A phenylalanine on a loop stood out in the binding site on 30S ribosomal protein S7, a surface that was mostly helical and rich in lysine and arginine. The binder was an antibody Fv. All structures and binding effects here were computed, not measured, and may be mistaken.

Target sequence: MNTVERLLNKLMRSEKWTGKKYSAYRVLREAFEIVAERTKQNPVQVLINAIENAAPREEVTRLKYGGIAVPKAVDVSPSRRVDVALRNIAIGATNASFKSKKPIANCLADEIMNAAKNDAASFAVNKKEEIERIAASAR

Starting binder: VH: QVQLQESGAGLVKPSETLSLTCGVAGGKIKFYHWSWIRQPPGKGLEWIGEIAPSGSTHYNPSLKSRVTISVDTSKSQFSLKLSSVTAADTAVYYCARGYWDLDFADIMEYWGQGTLVTVSS VL: DIQMTQSPSILSASVGDRVTITCRASQSIGRDLAWYQQKPGKAPTLVIYDASTLGSGVPSRFSGTESGTEFTLTISSLQPDDFATYYCQQTYTDVLTFGQGTKLEIK

Folding the sequences together gives this model.
Amino acid sequence: MNTVERLLNKLMRSEKWTGKKYSAYRVLREAFEIVAERTKQNPVQVLINAIENAAPREEVTRLKYGGIAVPKAVDVSPSRRVDVALRNIAIGATNASFKSKKPIANCLADEIMNAAKNDAASFAVNKKEEIERIAASAR
Amino acid sequence: QVQLQESGAGLVKPSETLSLTCGVAGGKIKFYHWSWIRQPPGKGLEWIGEIAPSGSTHYNPSLKSRVTISVDTSKSQFSLKLSSVTAADTAVYYCARGYWDLDFADIMEYWGQGTLVTVSS
Amino acid sequence: DIQMTQSPSILSASVGDRVTITCRASQSIGRDLAWYQQKPGKAPTLVIYDASTLGSGVPSRFSGTESGTEFTLTISSLQPDDFATYYCQQTYTDVLTFGQGTKLEIK
Repeated sequence: MNTVERLLNKLMRSEKWTGKKYSAYRVLREAFEIVAERTKQNPVQVLINAIENAAPREEVTRLKYGGIAVPKAVDVSPSRRVDVALRNIAIGATNASFKSKKPIANCLADEIMNAAKNDAASFAVNKKEEIERIAASAR
Repeated sequence: QVQLQESGAGLVKPSETLSLTCGVAGGKIKFYHWSWIRQPPGKGLEWIGEIAPSGSTHYNPSLKSRVTISVDTSKSQFSLKLSSVTAADTAVYYCARGYWDLDFADIMEYWGQGTLVTVSS
Repeated sequence: DIQMTQSPSILSASVGDRVTITCRASQSIGRDLAWYQQKPGKAPTLVIYDASTLGSGVPSRFSGTESGTEFTLTISSLQPDDFATYYCQQTYTDVLTFGQGTKLEIK
């Protein structure tokens, strides 16, 4: 499954405003049109750059030892890195649009572009940094 | 690590205004919704209200006329004001950071330690 | 307001037991239900959201299910760390409400 299909699948979980696949497809298409217009770049490449900046390399998990769960920092697998980045990009767009007048497609475009720049205005970049800080403290 | 800490007067006189501040360390105010929850001694949890990333507020209807929640992004703080308090407002007050998941599930993953506010003469 | 009614109010159990706590909503709330754990003198911590999804770092012995307006928290093999008070919370409306709590005590 390519990166665009993976992002589409994350968006389809937002049932309260994109509860159907075709609605999520429309949101993604509109966001890519906005990204392409504003950056003058291939929006798929901008998304790839966003993923690279939003993908955590380490995270905390709870490992079981003798029936006791202990928090431990672990490396994040390459496939999970992409999944977490895409999920957080979708969540960032969702939270910026929910209980707001800003359309979800604009919020998604902004999130992708900000993450691609590694900008602190990106929820996904902020969340990636938070995940890695927590993991560092659990070492 | 994200840490939330409630602060304010632990004793408030009846008819006065209860005022609390939640300081946020290790994270940003932007992006998240911020909530106040209270718990009277020996009782259950009661949601007071929230402020969304957009600035929109939603309050418990039983408290709505007396509640104000606000954010100061420059100080990484948000606050609660509850006016015209009575002994019924004695409780441990918690602040919490949350966000909405892709299914719009409300995820309040970080809470302050709580602070007891007593309303007494 | 949507009322959330928990049962039982108090549950006594031993380490290793399978325990079940129930929460009933006064109307349909879909899957918009969270479970919180609270130990004495501490803030609540998230256990389950979206009816059945485990919170971050929550052990797999915790599970959530739903049927209509009835929601169930299950601990498959009770550990010493699990003795606490549990609250359900609906997140369906803009006005969030908690159940009254279930205290899980050592037998």

Numbering runs sequentially along each chain. Binder residues carry VH or VL, and unprefixed residues are the target's. Each round was compared with the reference, the best design up to that point.

Round 1. With VH D103T, the binder appeared in the model to bind just as tightly. VH Asp103, in CDR-H3, only grazed target Arg13, Ser14 and Lys16, and threonine grazed Ser14 alone, so there was probably little to lose. The start remained the reference.

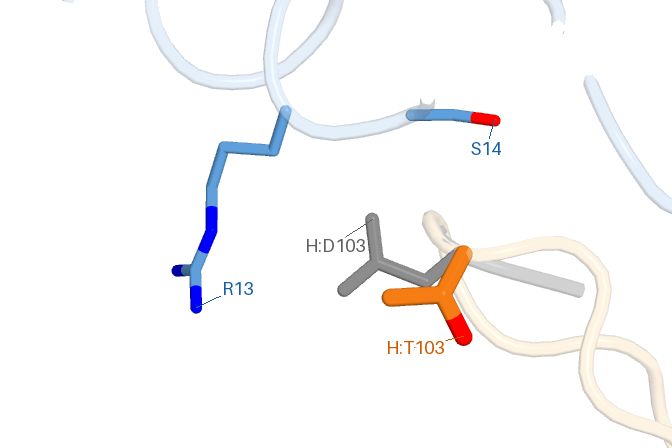
VH D103T beside target Arg13 and Ser14, with the old side chain gray, the new one orange and target residues blue. These views use one predicted model apiece and draw its polar contacts as dashes; the text follows the consensus of the predictions, so the two can differ.

Round 2. The complex bearing VH R97Y was predicted to be far looser than the reference. VH Arg97, at the base of CDR-H3, had formed a salt bridge with target Glu130 despite lying near Lys127. The variant could not be placed reliably, plausibly because neutral tyrosine could not replace that charge pair.

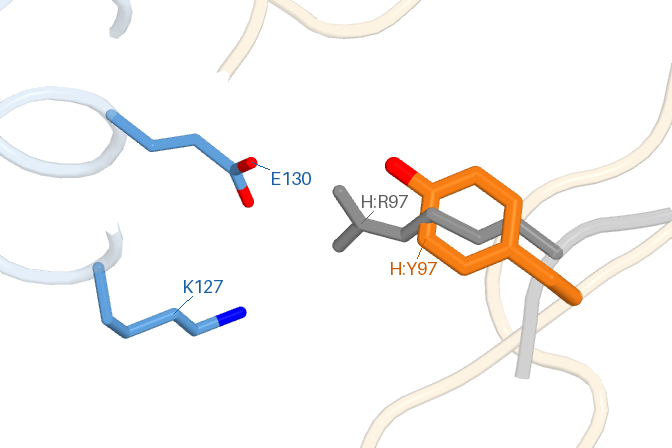
VH R97Y laid onto the earlier pose, with target Lys127 and Glu130.

Round 3. Comment on VH W100I: predicted to help binding. This CDR-H3 tryptophan had rested against target Asn95, Phe98 and Lys99. Isoleucine packed only against Phe98 and kept the backbone hydrogen bond to Asn95. VH His33 gained contacts with Asn95 and Phe98, suggesting that the smaller side chain let CDR-H1 settle closer, although salt bridges to Lys99 and Lys16 were lost. This became the reference.

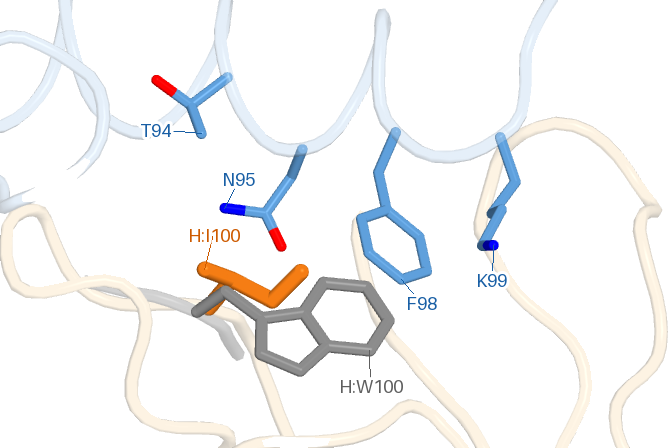
VH W100I with target Asn95, Phe98 and Lys99.

Round 4. Predicted binding by the VH L102I variant resembled that of the reference. Both isomers lay against target Lys10, Arg87, Ala90 and Ile91 and made a main-chain hydrogen bond with Ser14. This patch seemed indifferent to where the CDR-H3 side chain branched, and leucine stayed.

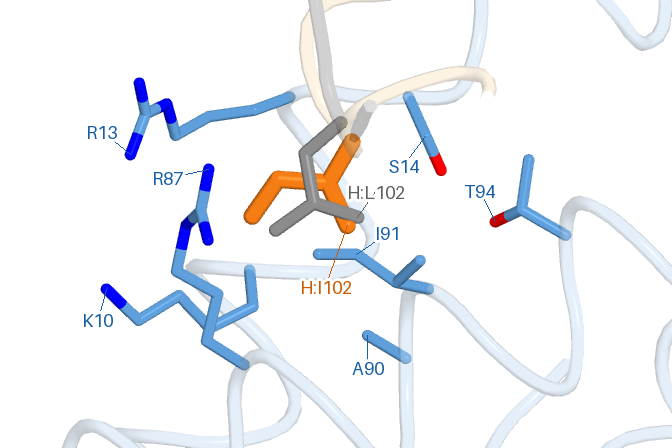
VH L102I among target Lys10, Ser14, Arg87, Ala90 and Ile91.

Round 5. The variant with VH Y99R and VH D103R was computed to bind far less tightly. In CDR-H3, VH Tyr99 had leaned on target Ile91, while VH Asp103 skirted Arg13 and Ser14. No dependable pose emerged. Lost aromatic packing or extra positive charge facing a basic surface could have been responsible, but the swaps were not separated.

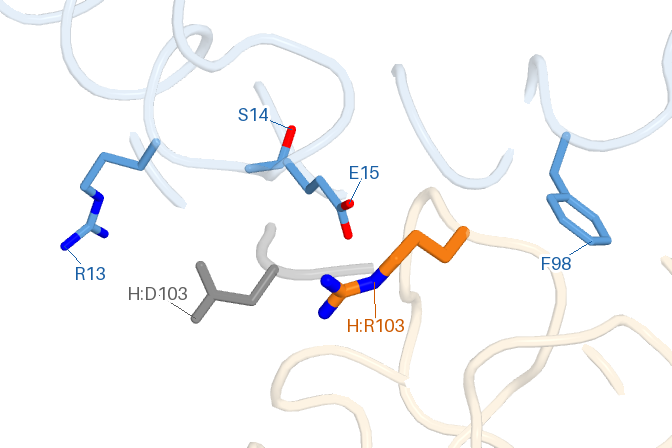
VH D103R laid onto the earlier pose, near target Arg13, Ser14 and Glu15.

Round 6. The sequence containing VH Y32R and VH R97K was predicted to bind far more loosely. VH Tyr32 in CDR-H1 had packed against target Phe123, and VH Arg97 had paired with Glu130. The variant's placement was uncertain. One swap removed a ring and the other changed the reach and shape of a cation, so either might have mattered.

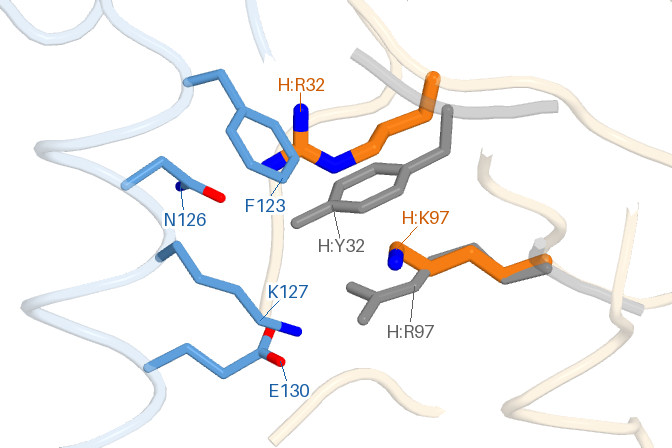
VH Y32R and VH R97K laid onto the earlier pose, with target Phe123, Lys127 and Glu130.

Round 7. With VH D101E and VH F104R, modelled binding appeared just as tight. The longer acid preserved the salt bridge from CDR-H3 to target Arg87. VH Phe104 had touched Ser14, Lys16 and Thr94, whereas arginine met only Lys16, which suggested that the ring was dispensable. Neither swap was kept.

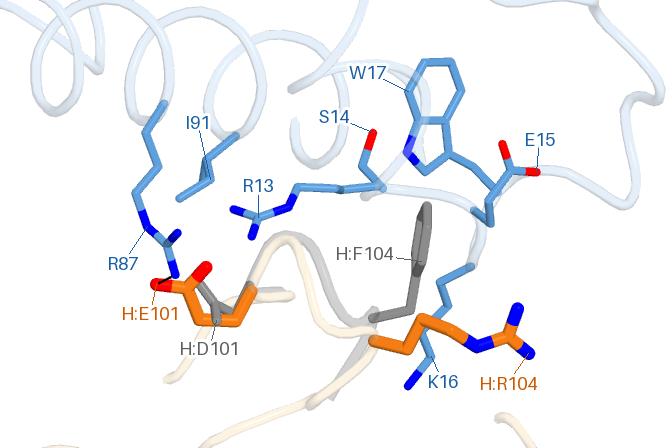
VH D101E and VH F104R with target Ser14, Lys16, Trp17 and Arg87.

Round 8. The complex bearing VH S54G was expected to be far looser. VH Ser54 in CDR-H2 had hydrogen-bonded to the backbone of target Lys99 and rested on Ser100. Glycine gave no trustworthy pose. It lacks a hydroxyl and makes loops more flexible, and either effect could have undone this attachment.

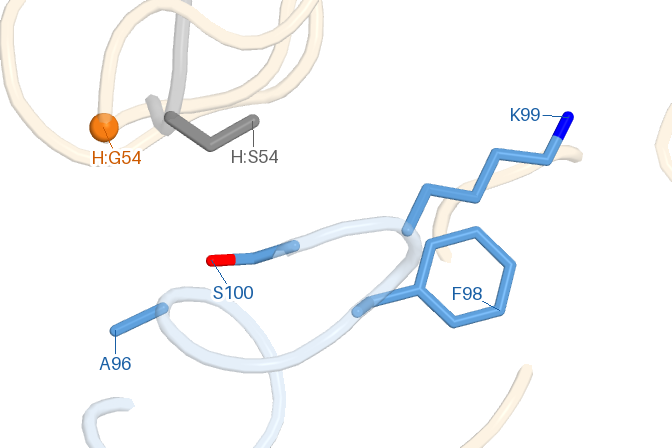
VH S54G beside target Phe98, Lys99 and Ser100.

Round 9. Comment on VH I100E: predicted to hurt binding severely. Isoleucine had sat against target Phe98 with its backbone bonded to Asn95, and the variant found no convincing position. Burying a carboxylate beside an aromatic ring probably cost too much in lost hydration.

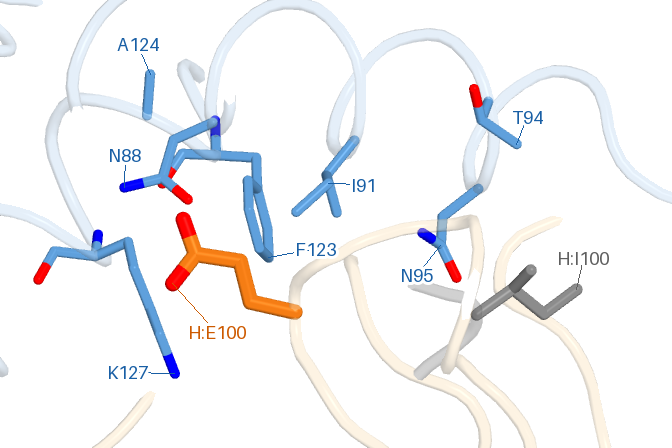
VH I100E laid onto the earlier pose, with target Ile91, Thr94, Asn95 and Phe123.

Round 10. Computed binding by the VH D103P variant trailed far behind the reference. The aspartate's faint contacts with target Arg13 and Ser14 did not explain this, and the variant had no reliable pose. Since threonine had been tolerated, proline's constrained backbone may have distorted CDR-H3.

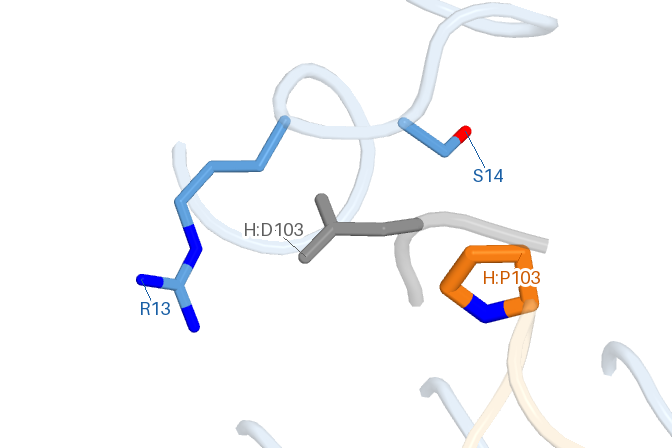
VH D103P laid onto the earlier pose, beside target Arg13 and Ser14.

Round 11. The VH S54E variant was predicted to bind far less tightly. An acid near target Lys99 might seem attractive, but serine had bonded to that residue's backbone while fitting against Ser100. No pose could be settled for glutamate. Together with the glycine result, this pointed to a need for a small hydrogen-bonding side chain.

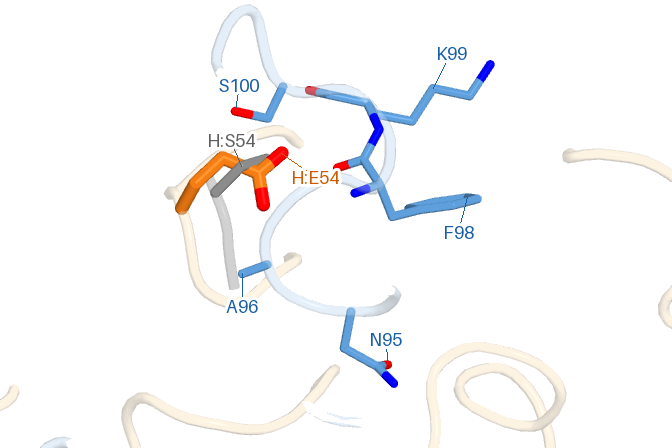
VH S54E laid onto the earlier pose, with target Phe98, Lys99 and Ser100.

Round 12. The sequence containing VH H58D bound more tightly in the prediction. VH His58 in CDR-H2 had merely lain against target Lys99, whereas aspartate formed a salt bridge with it, the likely source of the gain. VH Ser56 also met Lys99, and VH Asp103 paired with Arg13. The swap joined VH W100I in the reference.

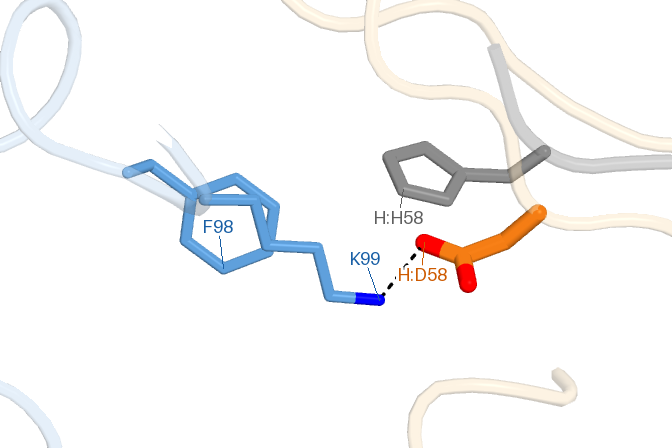
VH H58D with target Phe98 and Lys99.

Round 13. With VH L102I on this new background, modelled binding again appeared just as tight. Isoleucine kept leucine's contacts with target Lys10, Arg87, Ala90 and Ile91, and added packing and a main-chain hydrogen bond at Ser14. These brought no evident benefit, and the reference stood.

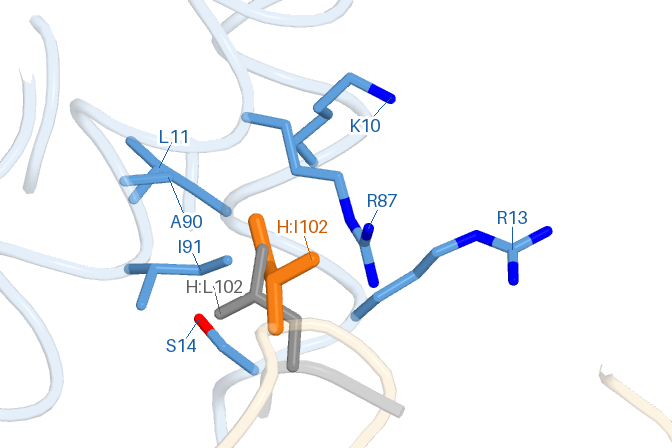
VH L102I with target Lys10, Ser14, Arg87, Ala90 and Ile91.

Round 14. The complex bearing VH F104G and VH D106K was predicted to be tighter. Neither of the old CDR-H3 residues had held a lasting target contact in the reference. VH Gly104 made backbone hydrogen bonds to Lys16 and Trp17, perhaps because losing the ring let the loop approach, and VH Lys106 lay against Phe98. VH Leu102 regained its bond to Ser14, while VH Asp101 lost its bridge to Arg87. Both swaps were carried forward, their separate shares unknown.

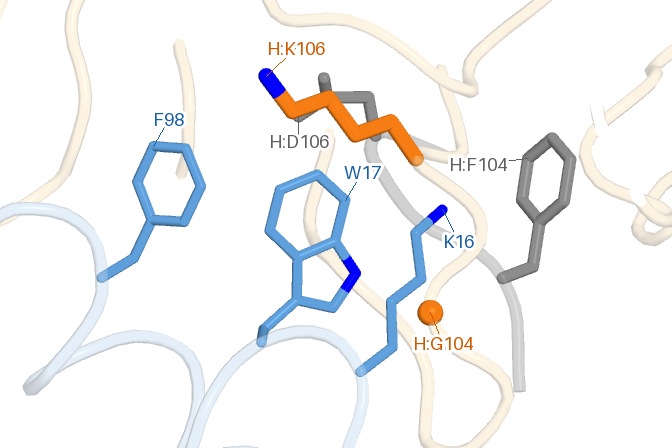
VH F104G and VH D106K with target Lys16, Trp17 and Phe98, the old binder laid onto the new pose.

Round 15. Comment on VH K106I: predicted not to matter for binding. Isoleucine gave up lysine's contact with target Phe98 and made no stable replacement. The preceding gain therefore seemed not to need lysine itself, though removing the aspartate could still have contributed. Lysine stayed.

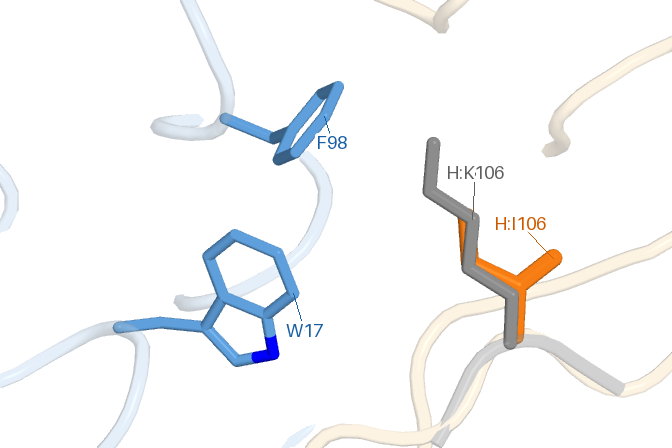
VH K106I near target Trp17 and Phe98.

Round 16. Predicted binding by the variant with VH I100T and VL Y92W trailed that of the reference. Threonine kept isoleucine's contacts with target Trp17 and Asn95 but lost Phe98, and VH Pro53 parted from Asn95. In CDR-L3, VL Tyr92 had brushed Lys16, while tryptophan made no consistent contact. Poorer nonpolar packing was a plausible cause, but neither swap was tested alone. Both were dropped.

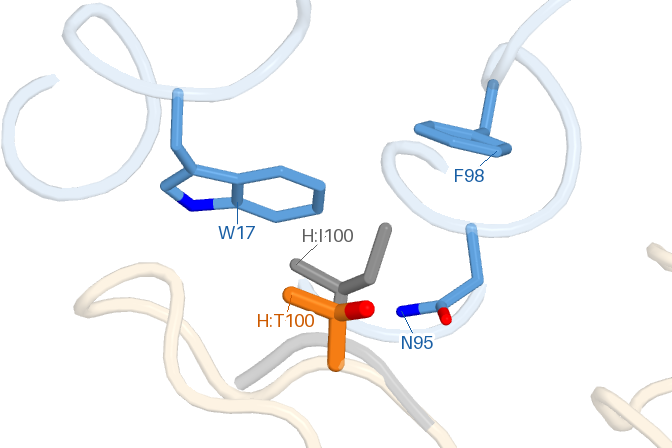
VH I100T with target Trp17, Asn95 and Phe98.

Round 17. The variant with VH I100V and VH L102I was computed to bind about as tightly. VH Val100 held target Phe98 and Asn95 and traded Trp17 for Thr94. VH Ile102 kept most of leucine's packing but lost Arg87 and the Ser14 bond, while VH Asp101 paired with Arg87 again. These small changes may have balanced out, and the reference was retained.

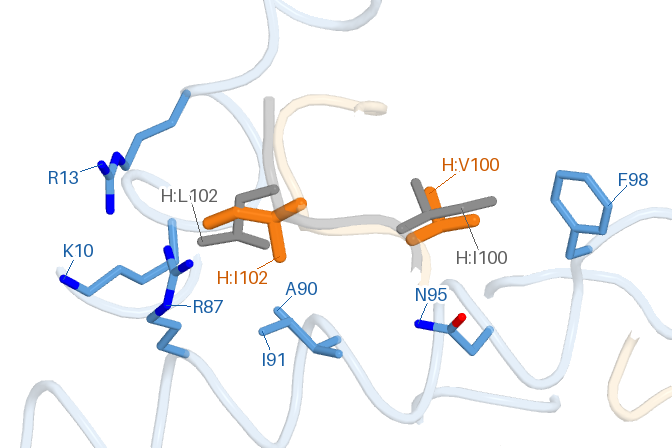
VH I100V and VH L102I with target Lys10, Arg87, Ile91, Asn95 and Phe98.

The best design overall came from round 14 and carried VH H58D, W100I, F104G and D106K. Its predicted binding was far better than the start's, and its interface was modelled with confidence.

Final binder: VH: QVQLQESGAGLVKPSETLSLTCGVAGGKIKFYHWSWIRQPPGKGLEWIGEIAPSGSTDYNPSLKSRVTISVDTSKSQFSLKLSSVTAADTAVYYCARGYIDLDGAKIMEYWGQGTLVTVSS VL: DIQMTQSPSILSASVGDRVTITCRASQSIGRDLAWYQQKPGKAPTLVIYDASTLGSGVPSRFSGTESGTEFTLTISSLQPDDFATYYCQQTYTDVLTFGQGTKLEIK

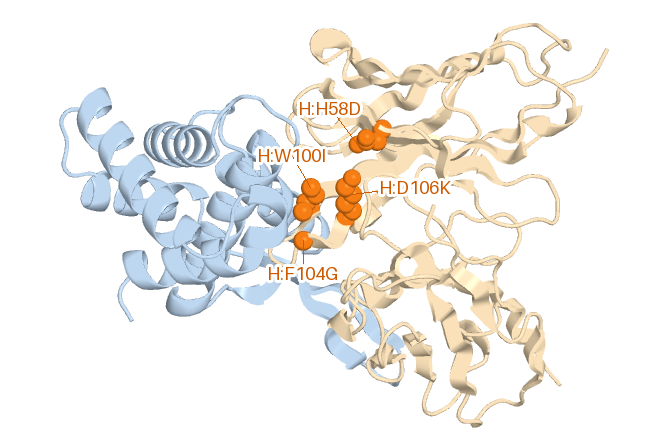
The whole final complex, with the target pale blue, the binder pale orange and side chains that differ from the start as orange spheres.

The predictions favored a close fit around the target loop bearing Phe98 and Lys99: a compact aliphatic residue at VH 100, serine at VH 54 for the loop's backbone, and aspartate at VH 58 for the lysine's charge. On the helices, they favored leucine or isoleucine at VH 102 against Ala90 and Ile91, and arginine at VH 97 opposite Glu130. Glycine at VH 104, bonded to Lys16 and Trp17, did well alongside either lysine or isoleucine at VH 106. VH Phe31 and VH Tyr32 covered Phe123, and VH Tyr99 covered Ile91, though none of these rings was tested alone.

The predictions disfavored tryptophan or glutamate at VH 100, glycine or glutamate at VH 54, tyrosine at VH 97 and proline at VH 103, as well as both paired swaps that put arginine in place of an interface tyrosine. Even on this basic target, an added acid was predicted to help where it met a lysine's charged tip, and to hurt where it displaced nonpolar packing or a snug hydrogen bond.